The surface this nanobody covers is mostly helical, a patch of aliphatic side chains interspersed with lysines, glutamates and amides. It belongs to a DUF4376 domain-containing protein from Lactobacillales. The structures are models, and each verdict on binding is a prediction drawn from them rather than a measurement.

Target sequence: MKIYIELKKLKNTLDYRILAEKMWFPGMELSHVGNTETFQESYELSLKWDKFLDSEEWNKKNSEFDPENIAVEPIRNQTILCCETKHVNILTVDKRALFIMVSELAKEVDGLISEDDMENWITANDFEKKHQAILNLTFEEANNISLKEDSVLAVINEPWESEV

Starting nanobody: DVQLQESGGGLVQAGGSLRLSCAASGSSFFGFFNGWWRQAPGKEREFVARILVDGDTTLADSVKGRFTISIDSAENTLALQMNRLKPEDTAVYYCFAGSFGEYWGQGTQVTVSS

Numbering runs sequentially along each chain, not by an antibody scheme. Every mutation is made in the nanobody, on the best design so far, called the incumbent.

The first step is G101H, at a CDR3 glycine that grazes the target's Lys95. It weakens predicted affinity, and the starting design stays. The histidine finds no steady partner, so it may sacrifice glycine's backbone freedom for nothing.

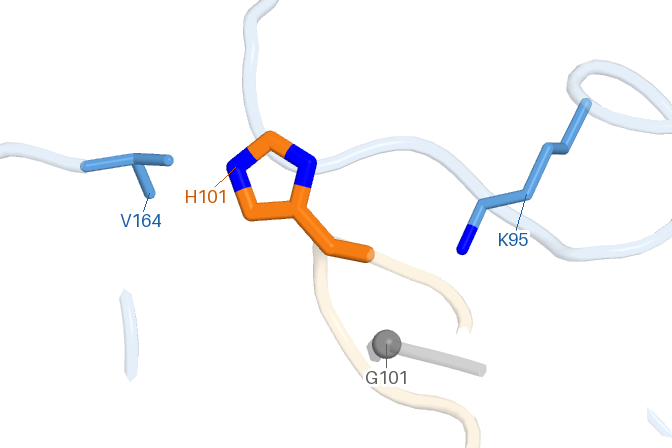
G101H beside target Lys95 and Val164, with the old side chain gray, the new one orange and target residues blue. Only one of the repeated predictions is pictured each time, with dashes for its possible hydrogen bonds; the text counts only contacts that most of the models share.

L52I alters a CDR2 leucine resting on the target's Ile145. The computed verdict is beneficial, and the variant becomes the incumbent. Isoleucine keeps Ile145 and adds target Glu141, while binder Val53 also reaches Ile145. Branching nearer the backbone seems to fit this helix better, even though binder Asp54 loses its salt bridge to target Lys148.

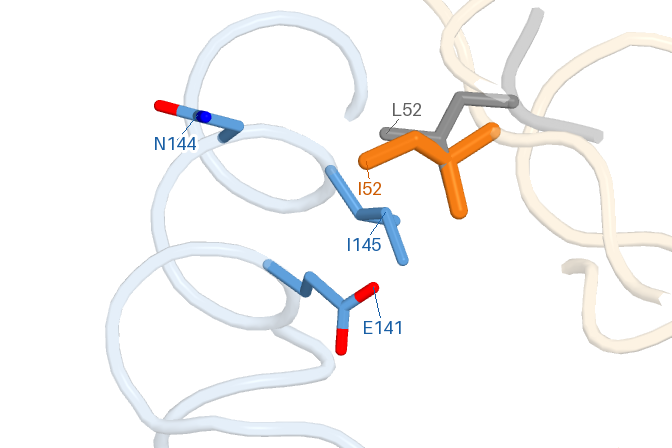
L52I with target Glu141, Asn144 and Ile145.

F32R and G101Y come together, replacing a CDR1 ring that lies against target Lys148 and Glu149, and the glycine near Lys95. The pair greatly weakens the modelled interaction and is dropped. The pose shifts: arginine hydrogen-bonds to target Asn89 and the Ile90 backbone, tyrosine finds no lasting contact, and binder Arg50 leaves target Asn136 and Leu137. New hydrogen bonds apparently cannot repay the disturbance, though neither mutation is isolated.

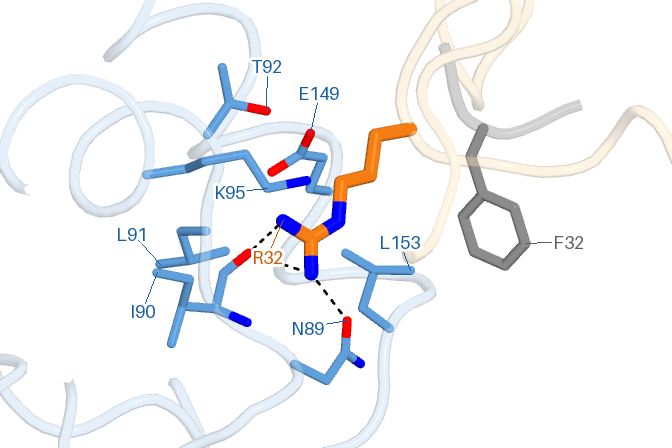
F32R with target Asn89, Ile90, Glu149 and Leu153, the old binder laid onto the new pose.

F32Y changes the same ring, while R50N replaces a CDR2 arginine that hydrogen-bonds to target Asn136, rests on Leu137 and pairs with Glu141. Predicted affinity sinks far below the incumbent's. Tyrosine still lies against target Glu149 and touches Val152, but the short, neutral asparagine only brushes Leu137. Losing arginine's reach and charge is a plausible cause, although the tyrosine may contribute.

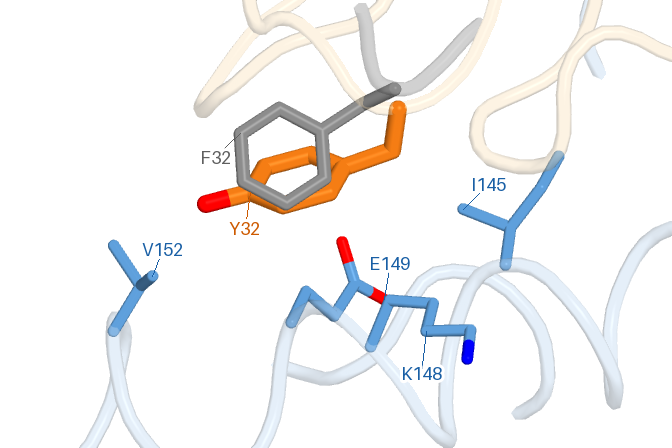
F32Y with target Ile145, Lys148, Glu149 and Val152.

The next step joins G31S, at a CDR1 glycine skimming target Lys148, with F96H, at a CDR3 ring on Ala133. The modelled interface is less stable, and the incumbent stands. Serine holds no contact, histidine stays on Ala133, and binder Glu44 loses its salt bridge to target Lys129. A more polar ring may suit the alanine's methyl group less well, but either mutation could be responsible.

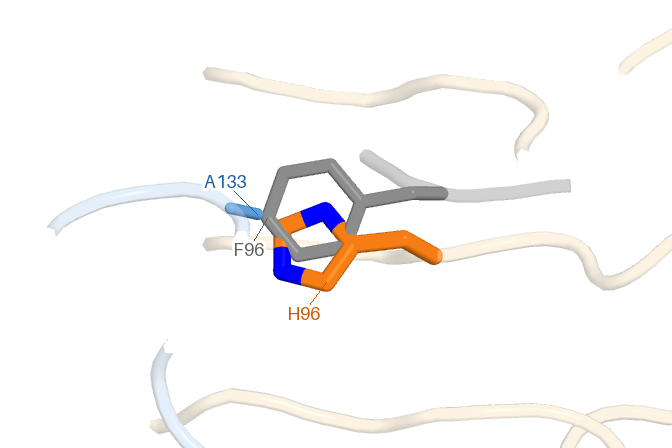
F96H with target Ala133.

G55V puts a side chain on a CDR2 glycine that has no steady target contact. The change is predicted to stabilize binding and is carried forward. Valine settles against target Asn144, probably burying surface that glycine leaves open. Elsewhere, binder Phe32 regains target Val152, and framework Arg45 gains a hydrogen bond to target Gln132.

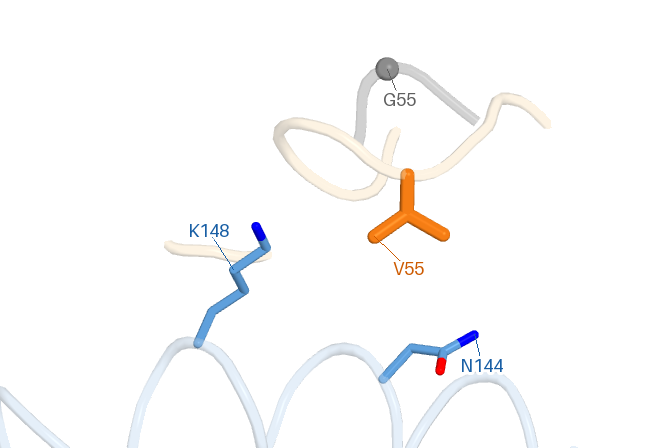
G55V with target Asn144 and Lys148, the old binder laid onto the new pose.

F100V shrinks the CDR3 ring that spans target Glu149, Val152, Leu153 and Ile156. This lowers predicted affinity and is set aside. Valine makes a backbone hydrogen bond to target Lys95 but loses all that packing, presumably because it is too short to reach the hydrophobic cluster.

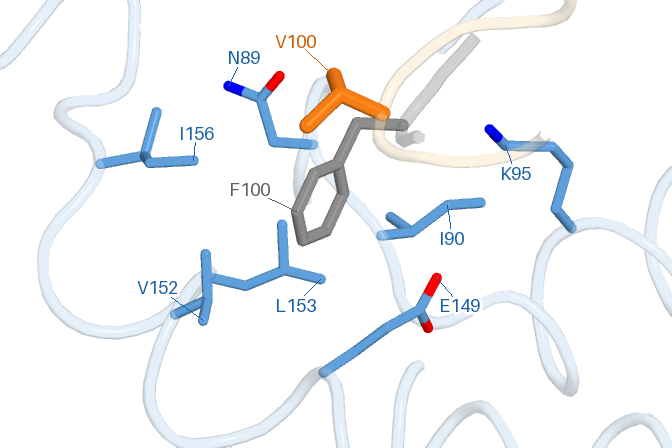
F100V with target Lys95, Glu149, Val152, Leu153 and Ile156.

F100Y adds a hydroxyl to that ring, and E102V replaces a CDR3 glutamate that hydrogen-bonds to target His131 and lies against it and Ile134. The computed effect is strongly detrimental, so neither is kept. Tyrosine makes the backbone bond to Lys95 but retains only Leu153 from the cluster, while valine touches target Ala133 and Ile134 and cannot bond to His131. Both losses could matter.

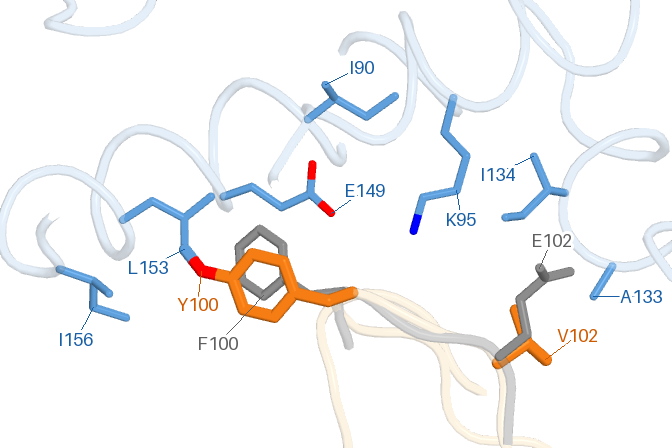
F100Y and E102V with target Lys95, Ala133, Ile134 and Leu153.

V53R replaces a CDR2 valine in glancing contact with target Lys148. The predicted interaction is much weaker, and the incumbent holds. Arginine lies along the lysine, placing two positive charges close together, and repulsion likely outweighs the added contact.

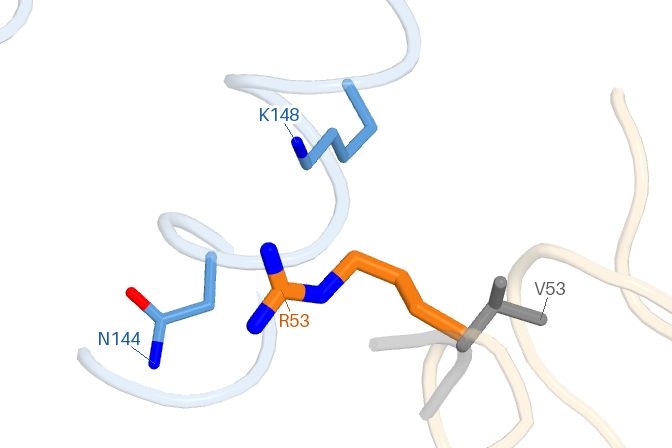
V53R with target Asn144 and Lys148.

F33I changes a CDR1 ring seated on target Ile134, Leu137 and Ile145. Expected affinity falls below the incumbent's. Isoleucine retains only Ile145, which suggests that hydrophobicity is not enough and that the ring's breadth is needed to bridge these side chains.

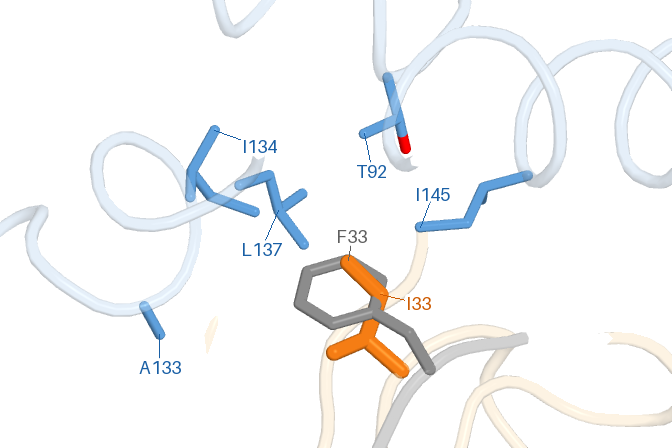
F33I with target Ile134, Leu137 and Ile145.

I52L restores leucine against target Glu141 and Ile145, while V53S replaces the valine near Lys148. The modelled interface is far less stable, and both are discarded. Leucine touches the same partners and serine meets Lys148, but binder Arg45 and Arg50 lose their hydrogen bonds to target Gln132 and Asn136. The reversal agrees with the earlier preference for isoleucine, though serine's share is unknown.

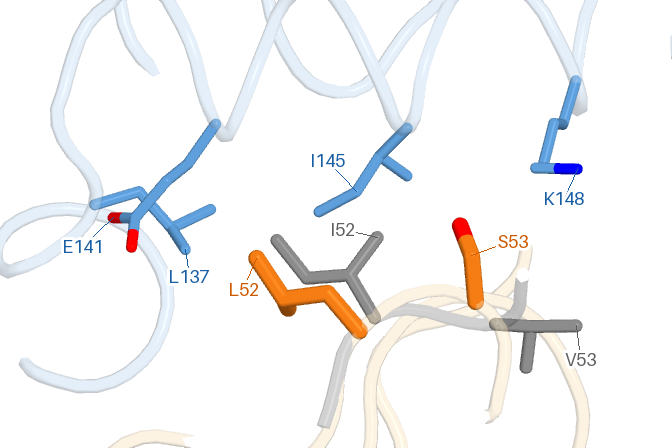
I52L and V53S with target Leu137, Glu141, Ile145 and Lys148.

F33R puts a charge in place of the ring on target Ile134, Leu137 and Ile145. It is predicted to be severely destabilizing and is not kept. The variant cannot be placed reliably on the target, so its contacts are unknown, but burying a guanidinium among aliphatic groups would probably be costly.

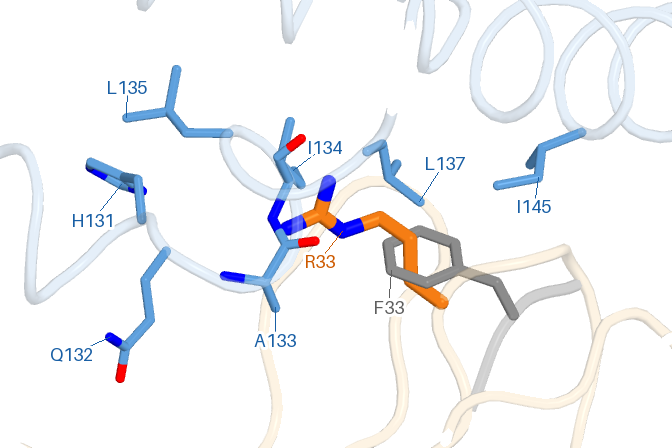
F33R with target Ile134, Leu137 and Ile145, the variant laid onto the earlier design's pose.

V53Y returns to the valine at the edge of target Lys148. Predicted affinity is about unchanged, and the incumbent remains. Tyrosine leans on the lysine while binder Phe32 lets go of it, perhaps an even trade. Since this large neutral residue is tolerated, arginine's penalty looks more like charge than bulk.

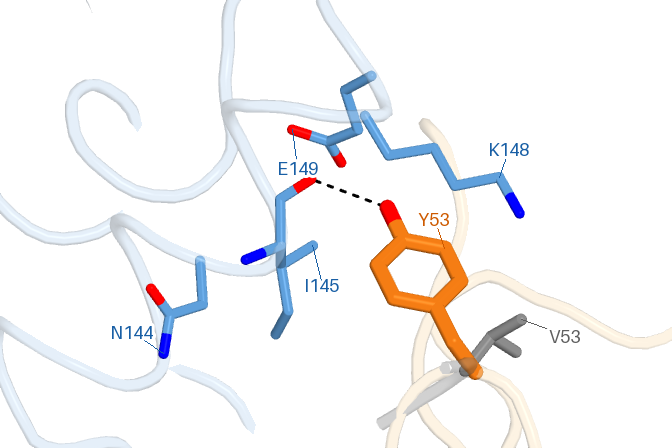
V53Y with target Asn144, Ile145, Lys148 and Glu149.

E102H replaces the glutamate that bonds to target His131 and rests on Ile134. The computed verdict is heavily detrimental, and glutamate stays. Histidine touches target Lys95 and Ile134 but loses His131, and binder Arg45 again loses its bond to target Gln132. An imidazole seems a poor substitute for a carboxylate reaching toward His131.

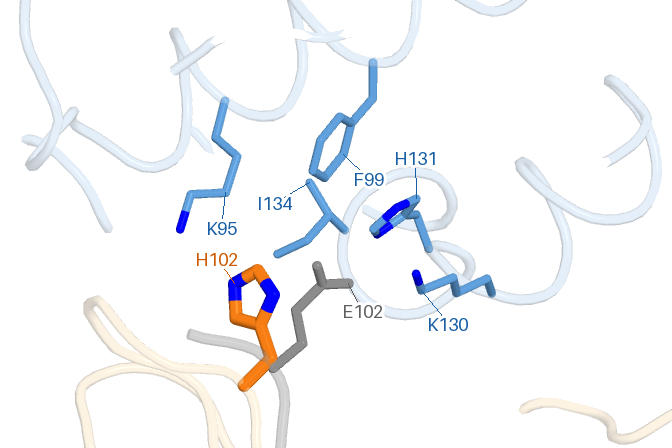
E102H with target Lys95, His131 and Ile134.

E102D shortens that glutamate by one methylene while keeping its charge. This sharply weakens the modelled interaction and is also dropped. Aspartate preserves the hydrogen bond to target His131, but the packing against His131 and Ile134 disappears, as does binder Arg45's bond. The site appears to need length as well as an acidic tip.

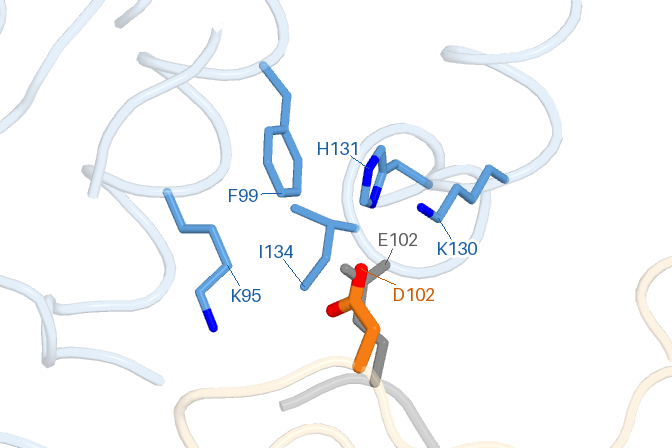
E102D with target Lys95, His131 and Ile134.

G31A in CDR1 and S99N in CDR3 alter residues with no steady target contact in the incumbent. Predicted affinity rises, and both are carried forward. Neither new side chain holds a contact, although binder Asp54 recovers its salt bridge to target Lys148. An effect on loop shape is possible, but direct contacts do not explain the gain, and neither mutation can be credited alone.

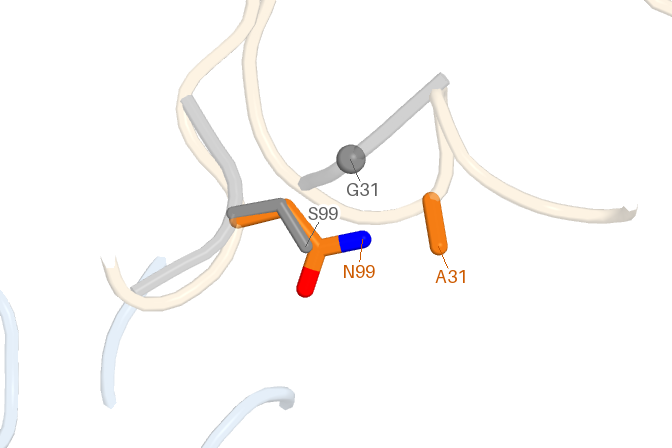
G31A and S99N, with no target residue close enough to be drawn.

F33I is next paired with T58V. The ring now touches target Thr92 as well as Ile134, Leu137 and Ile145, and the CDR2 threonine hydrogen-bonds to Glu141. The modelled interface is much less stable, leaving the incumbent in place. Isoleucine again keeps only Ile145, and valine, lacking a hydroxyl, merely skims Glu141. The lost bond may compound the cost already seen for F33I.

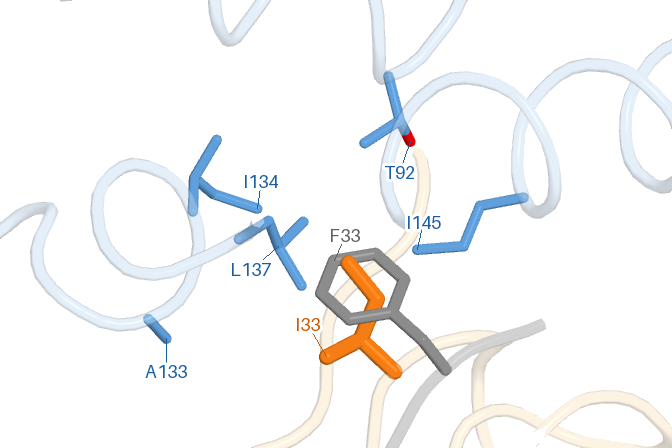
F33I with target Thr92, Ile134, Leu137 and Ile145.

Another step combines F33I, at the same ring, with I52T, at the isoleucine on target Glu141 and Ile145. The pair is predicted to destabilize binding greatly and is discarded. Each new residue touches only Ile145, and binder Phe100 loses target Glu149. Shrinking two side chains that share a partner probably leaves this patch underpacked.

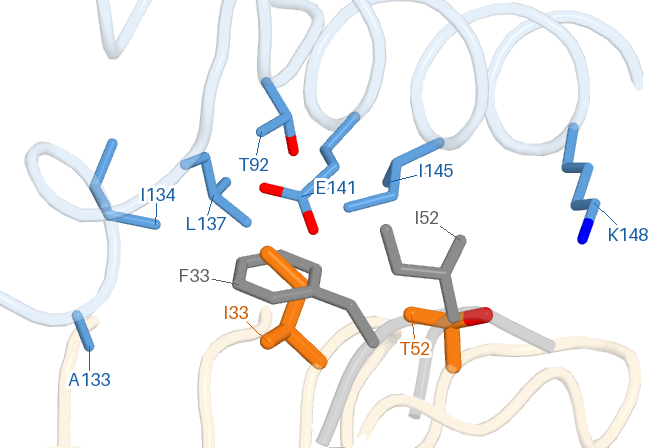
F33I and I52T with target Ile134, Leu137, Glu141 and Ile145.

The best design overall carries G31A, L52I, G55V and S99N. Its interface is modelled with confidence, and its predicted binding is far better than the starting nanobody's.

Final nanobody: DVQLQESGGGLVQAGGSLRLSCAASGSSFFAFFNGWWRQAPGKEREFVARIIVDVDTTLADSVKGRFTISIDSAENTLALQMNRLKPEDTAVYYCFAGNFGEYWGQGTQVTVSS

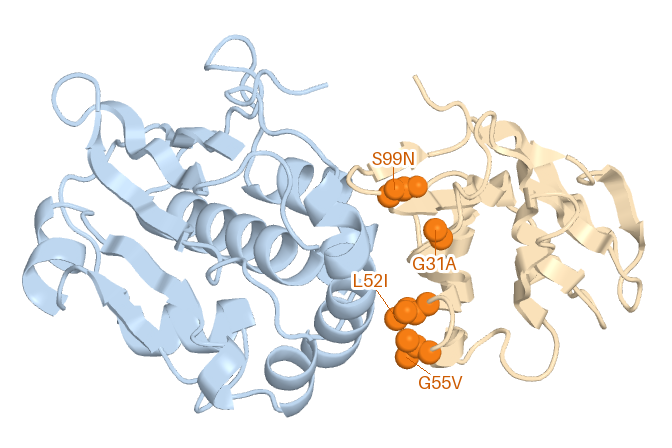
The final complex, target pale blue and binder pale orange, with side chains that differ from the start as orange spheres.

Against this target, the predictions favor two broad nonpolar rings on the binder: Phe33 across target Ile134, Leu137 and Ile145, and Phe100 across Val152, Leu153 and Ile156. They also favor full-length glutamate at 102 against target His131 and Ile134, isoleucine at 52 on Glu141 and Ile145, and valine at 55 on Asn144. Binder Arg50 and Thr58, the polar partners of target Glu141, look worth keeping, as do Phe32, Phe96 and the pair Ala31 and Asn99, though all were tested only in combination. The predictions disfavor smaller side chains at 33 and 100, arginine at 33, histidine or aspartate at 102, and histidine in place of Gly101. Position 53 accepts a neutral ring, but a positive charge there, beside target Lys148, is best avoided.